# A helical minibinder against a small CPxCG-related zinc finger protein

A binder at this site had to cover nonpolar helical surface while accommodating the charged side chains and backbone polar groups around it. The target was a small CPxCG-related zinc finger protein from Pseudobacteriovorax antillogorgiicola, possibly just one domain of it. All structures and outcomes here were computed, and none was verified by experiment.

Target: MTCPRCQMDGKLKKRPFGEQAIAALVVWGELDQRLVDQPICEDCYEELRETLIERESEIPNAAQTVGQAS

Starting binder: SMSAKEKLKAVLERKVSKFGSELQEKKDILIDTIDELPEFVAELLLRRAEREDSEEGINKVLDAVKMLYLVMKRRR

Folding the sequences together gives this model.
């Protein structure tokens, strides 16, 4: 299966992010709004998760957001 | 003691005023949409808008207002 975010072939899984994580990733330009709730590969998921952790201080209610994304 | 939504509107009004009519029209279409966003979304947008000084950067913030409105509406 081809990942819609990185265009690499691999296993895709739908890994829902919480509302705050989605908002942060879209505001930061890390996630296209059309890909919200779409299956992505493990590497893309981990990249987004790492970005959320790295920029945790910029997210209102960050502890809840990171917990939901992991 | 302005809310994040009020601050975001003020920042966008001020920064858009430096650019042409197309961006001002886009802002006018989207400015009231900010009221429909959750407060935490407005806080995220405000932090980004404060850092943006270019026409392209402000255009992307306005795009993000629309995109997040559609995402949040779809998920309700």

The 76-residue binder met the target with its third and fourth helices. Each variant was built on, and compared with, the best design so far, called the reference.

## Leu70Glu

The binder's Leu70, on helix 4, had no steady contact with the target. With glutamate there, the design was far superior by the score and became the reference.

Glu70 made no steady contact either. Binder Leu68 gained packing against target Val27, while binder Arg74 lost a hydrogen bond to the side chain of target Gln33. These shifts hardly explained the gain; a charged residue may simply have suited a position outside the interface.

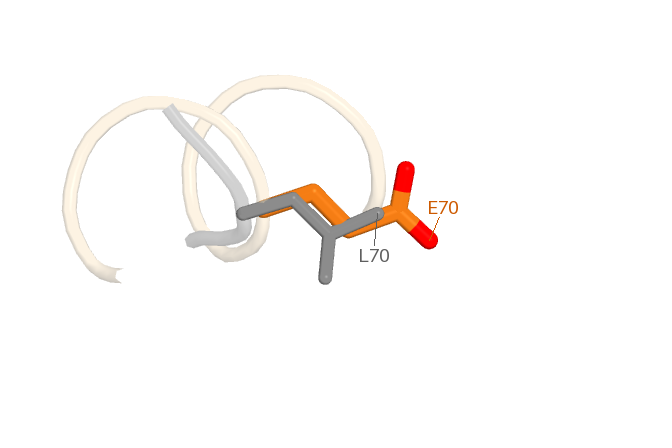
Leu70Glu, with the old side chain gray and the new one orange; target residues, blue in the close-ups, are too distant to appear here. Dashes in these pictures mark polar contacts in a single prediction; a bond that most other predictions lack is treated as absent in the text.

## Leu44Phe

Leu44, on binder helix 3, lay against target Ala23, Ala24, Val27 and Pro60. The phenylalanine variant was much less likely to bind, by the model.

The ring reached target Trp28, Glu58 and Ile59 but gave up Ala23 and Val27, and binder Phe40 and Leu45 also lost packing. It was probably too bulky to sit where leucine had.

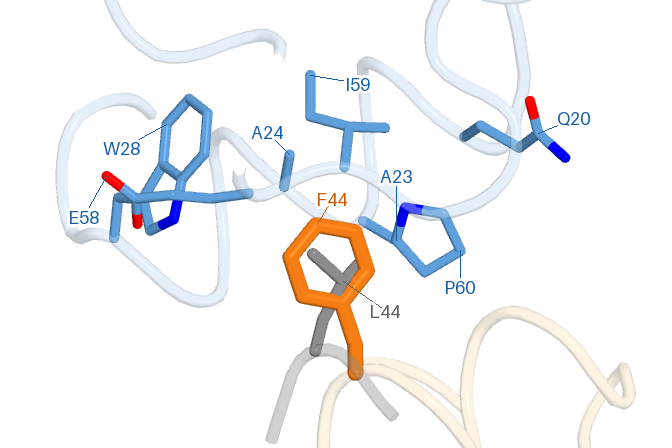
Leu44Phe beside target Ala23, Ala24, Trp28, Glu58, Ile59 and Pro60.

## Leu44Met

Methionine replaced the same leucine, amid target Ala23, Ala24, Val27 and Pro60. The score rated this variant far inferior.

Met44 traded target Val27 for Trp28, and binder Leu68 lost Val27 too. Hydrophobicity alone seemed insufficient, suggesting that leucine's branched shape mattered.

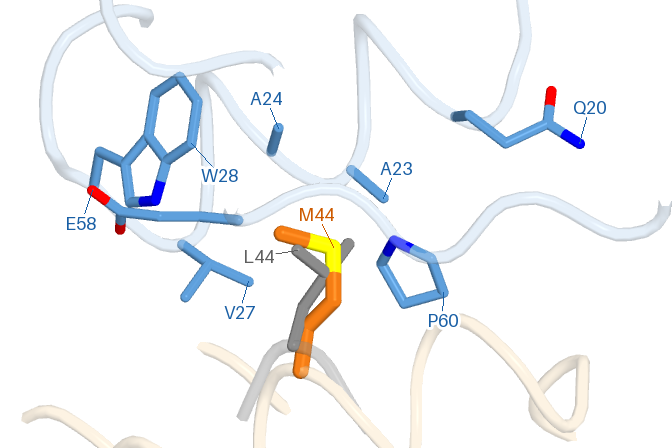
Leu44Met with target Ala23, Ala24, Val27, Trp28 and Pro60.

## Met67Gln

On binder helix 4, Met67 rested on target Val26 and Gln33. Glutamine made binding more likely, by the model, and joined the reference.

Gln67 kept that packing and hydrogen-bonded to the backbone of Gln33. Binder Arg74 regained its bond to the Gln33 side chain, and binder Arg47 touched target Pro60. A polar residue may have suited this partly polar edge better than methionine.

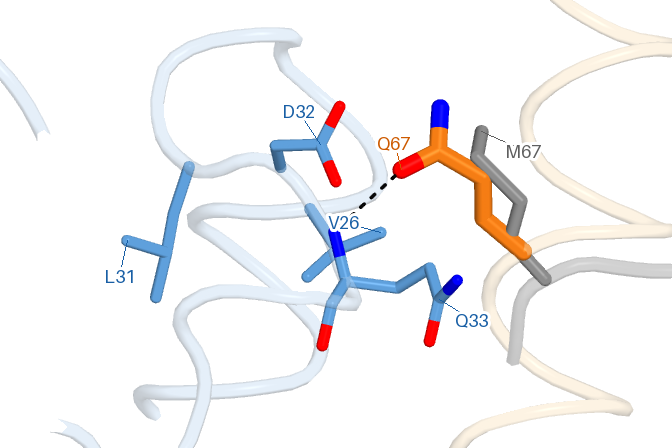
Met67Gln near target Val26, Leu31, Asp32 and Gln33.

## Leu44Arg

Arginine took the place of binder Leu44, which touched target Ala23, Ala24, Val27 and Pro60. The result was far inferior by the score.

The model could not place the binder with confidence. Burying a long, charged side chain in this nonpolar patch was presumably too costly.

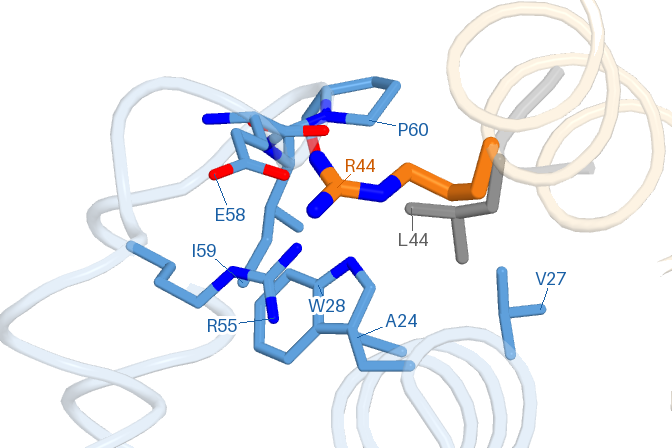
Leu44Arg laid onto the earlier pose, near target Ala24, Val27, Trp28 and Pro60.

## Glu43Gln

Glu43, on binder helix 3, leaned on target Pro60. Changing it to glutamine left the score about level, and the mutation was not kept.

Gln43 made the same contact, although binder Arg47 lost its own with Pro60. The negative charge appeared dispensable.

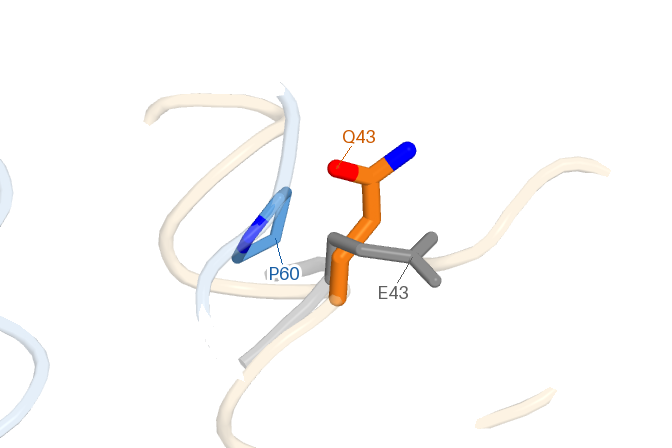
Glu43Gln next to target Pro60.

## Arg48Val

Arg48, on binder helix 3, both packed against target Val27 and hydrogen-bonded to its backbone. With valine, the model judged binding less likely.

The packing survived, but valine's side chain cannot donate a hydrogen bond. That loss probably outweighed a new bond from binder Arg47 to the backbone of target Ser57.

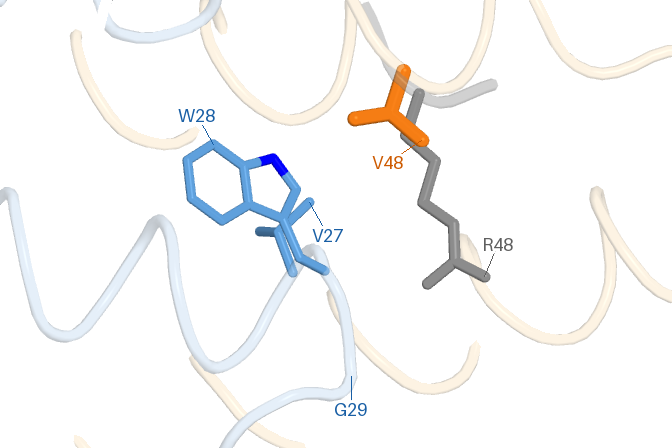
Arg48Val beside target Val27, Trp28 and Gly29.

## Phe40Met

Phe40, on binder helix 3, covered target Gln20, Ala23, Ile59 and Pro60. Methionine proved inferior by the score.

Met40 retained only Gln20 and Pro60. A narrow, flexible chain apparently could not span the surface as the flat ring had.

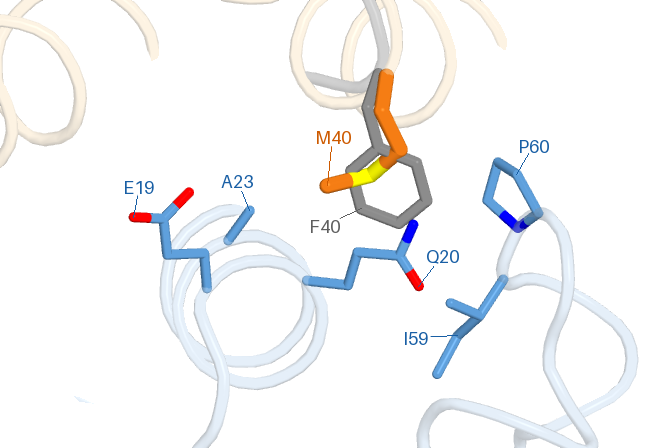
Phe40Met among target Glu19, Gln20, Ala23, Ile59 and Pro60.

## Val41Leu and Arg51Glu

On binder helix 3, Val41 grazed target Ala23, while Arg51 formed a salt bridge with target Glu58 and sat near the like charge of target Arg55. With leucine and glutamate in their places, predicted binding became far less likely.

No reliable arrangement of the complex emerged. Glu51 might have repelled Glu58, or Leu41 might have crowded the interface; the pairing left the cause unresolved.

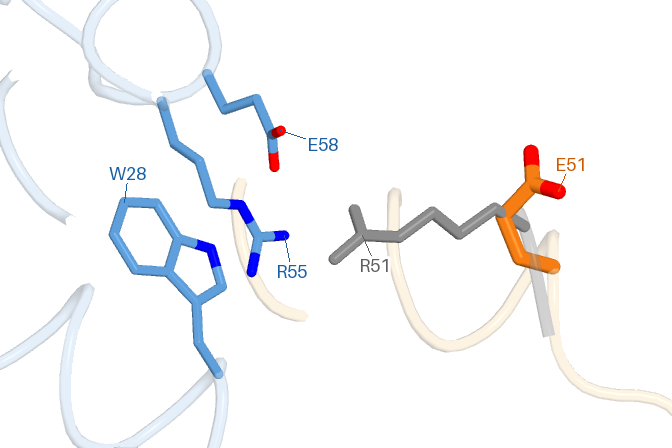
Arg51Glu with target Trp28, Arg55 and Glu58.

## Val41Ala

Binder Val41, in marginal contact with target Ala23, was shortened to alanine. The predicted chance of binding was essentially unchanged, so the reference stood.

Ala41 still brushed Ala23, and binder Arg47 slipped off target Pro60. Valine's extra methyl groups seemed to contribute little.

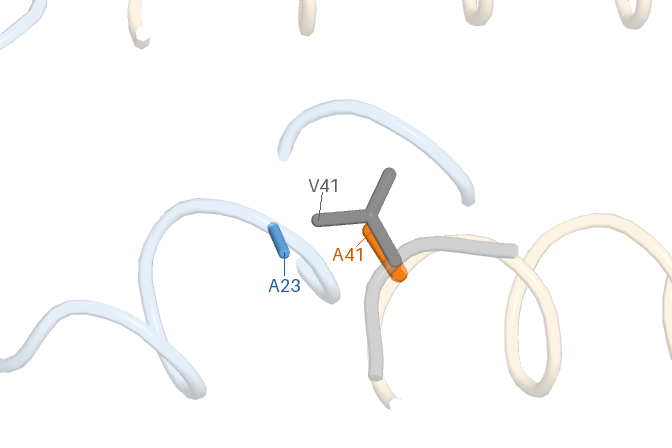
Val41Ala opposite target Ala23.

## Arg47Val and Arg51His

Binder Arg47 hydrogen-bonded to the backbone of target Glu58 and touched Pro60, while binder Arg51 paired with the Glu58 side chain near target Arg55. Substituting valine and histidine gave a design that was inferior by the score.

Neither new residue held a steady target contact. Losing the polar links to Glu58 was the likely cost, though it could not be divided between the mutations.

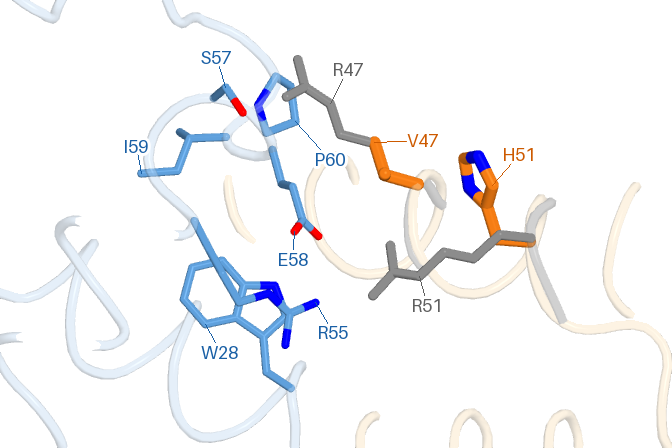
Arg47Val and Arg51His near target Arg55, Ser57, Glu58 and Pro60.

## Leu44Glu

Glutamate was placed at binder position 44, where leucine met target Ala23, Ala24, Val27 and Pro60. By the model, this variant was far less likely to bind.

As with arginine, its placement on the target was uncertain. The patch seemed to reject charge of either sign, probably because it offered little to compensate for stripping away water.

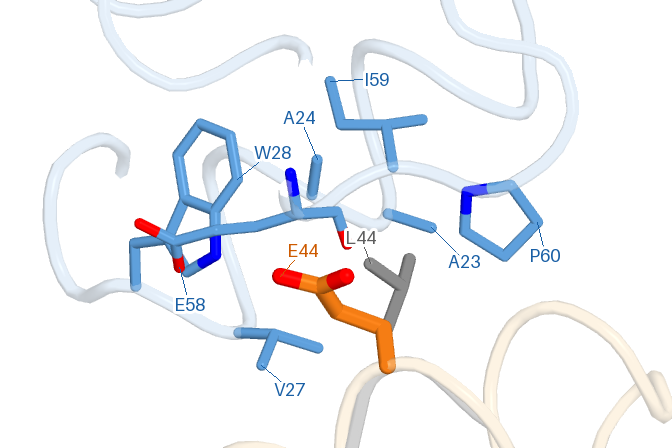
Leu44Glu laid onto the earlier pose, near target Ala23, Ala24, Val27 and Pro60.

## Phe40Met and Leu45Ala

Methionine replaced binder Phe40, which covered target Gln20, Ala23, Ile59 and Pro60, and alanine replaced binder Leu45, which packed against target Val27. By the score, the pair was inferior to the reference.

Met40 again kept only Gln20 and Pro60, and Ala45 scarcely reached Val27. Binder Leu44 lost Val27, while binder Val41 settled against Ala23. Since Phe40Met was unfavorable alone, the effect of Leu45Ala remained unclear.

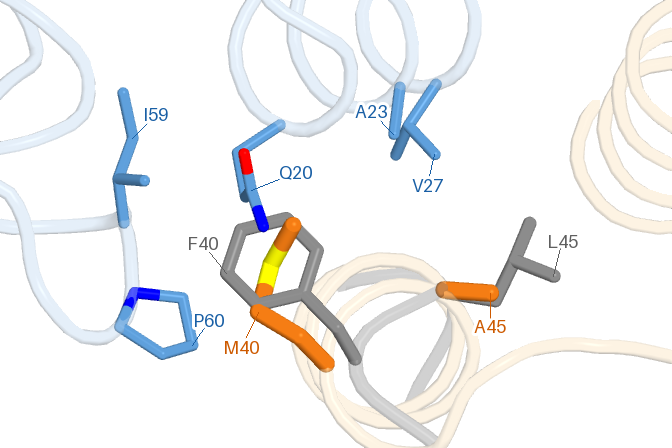
Phe40Met and Leu45Ala with target Gln20, Ala23, Val27, Ile59 and Pro60.

## Arg47Lys

Binder Arg47, bonded to the backbone of target Glu58 and touching Pro60, became lysine. The score barely moved, and arginine stayed.

Lys47 preserved the hydrogen bond without the Pro60 contact, suggesting that either long donor could serve.

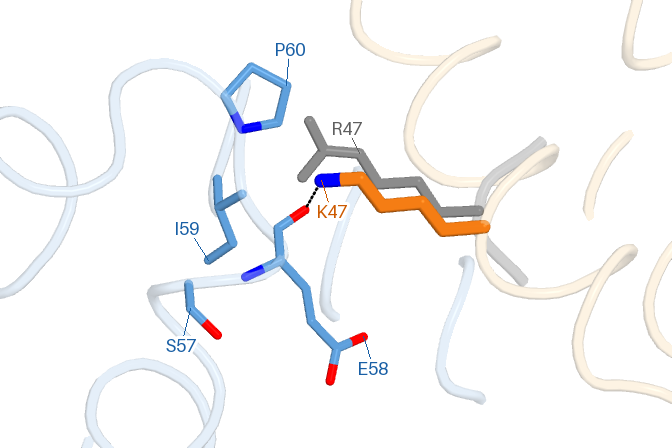
Arg47Lys beside target Ser57, Glu58, Ile59 and Pro60.

## Val41Ala and Met72Phe

In the reference, binder Val41 grazed target Ala23, and Met72, on helix 4, had no steady target contact. Alanine and phenylalanine together were superior by the score, and both were carried forward.

Phe72 packed against target Glu19 and Ala23. Ala41 still only skimmed Ala23, and binder Arg47 lost target Pro60. Because Val41Ala alone had been neutral, the ring's new packing probably supplied the gain, though it was never tested without Ala41.

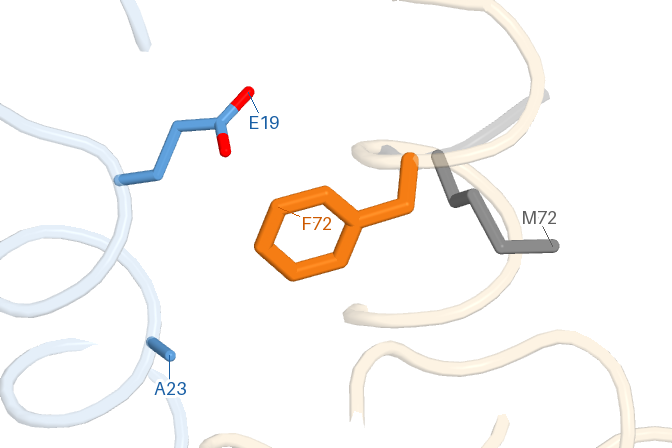
Met72Phe against target Glu19 and Ala23.

## Phe40Leu

Binder Phe40 now lay across target Glu19, Gln20, Ala23 and Pro60. Leucine there lowered the modelled likelihood of binding.

Like methionine, it held only Gln20 and Pro60, although binder Arg47 recovered its Pro60 contact. Both replacements lost Ala23, pointing to a need for the ring's breadth.

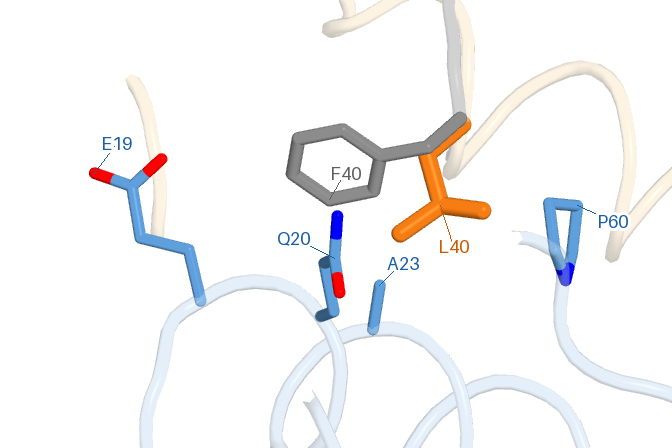
Phe40Leu with target Glu19, Gln20, Ala23 and Pro60.

## Gln67Ser

Binder Gln67 packed against target Val26 and Gln33 and bonded to the latter's backbone. Serine scored about the same and was not adopted.

Ser67 kept only the Gln33 packing, while binder Leu68 gained target Val27. The backbone bond thus appeared unnecessary, and glutamine's earlier advantage may have come from polarity more generally.

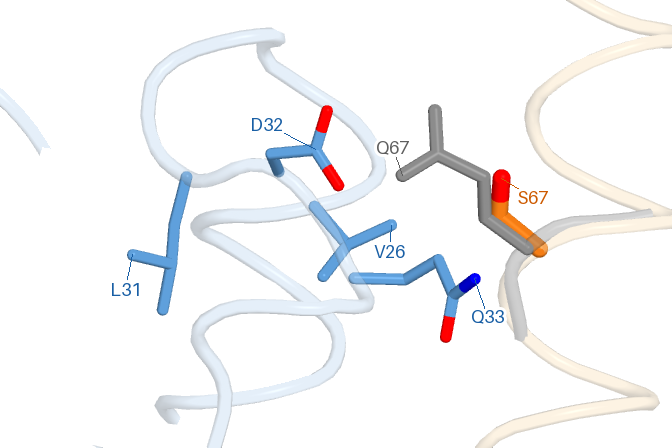
Gln67Ser near target Val26, Leu31, Asp32 and Gln33.

## What the predictions favored

The best design carried Val41Ala, Met67Gln, Leu70Glu and Met72Phe. It was far superior to the start by the score, with a confidently predicted interface.

Final binder: SMSAKEKLKAVLERKVSKFGSELQEKKDILIDTIDELPEFAAELLLRRAEREDSEEGINKVLDAVKQLYEVFKRRR

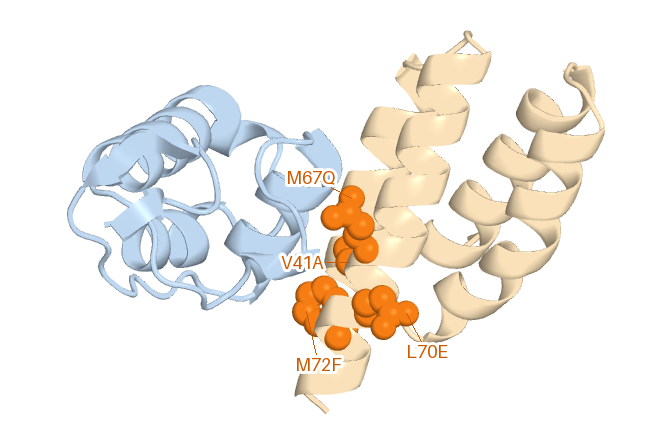
The final complex, with the target pale blue, the binder pale orange and the side chains changed from the start as orange spheres.

The predictions favored a closely fitted nonpolar center. Binder Leu44 was preferred over every replacement tried against target Ala23, Ala24, Val27 and Pro60. Phenylalanine suited binder position 40, and probably 72, both reaching target Glu19 and Ala23. Binder Leu45 and Leu68 added packing, though neither was tested alone.

Around that center, the model favored polar side chains: on binder helix 3, Arg48 for the backbone of target Val27, and arginine or lysine at 47 with Arg51 for target Glu58; on helix 4, glutamine or serine at 67 beside target Gln33. Binder Arg74 and Arg75 engaged target Gln33 and Asp37 but were never varied. Outside the interface, glutamate was strongly preferred to leucine at binder position 70.

The changes to avoid, by these predictions, were charge or a different shape at binder position 44, loss of the ring at 40, and removal of the donors that reached target Val27 and Glu58.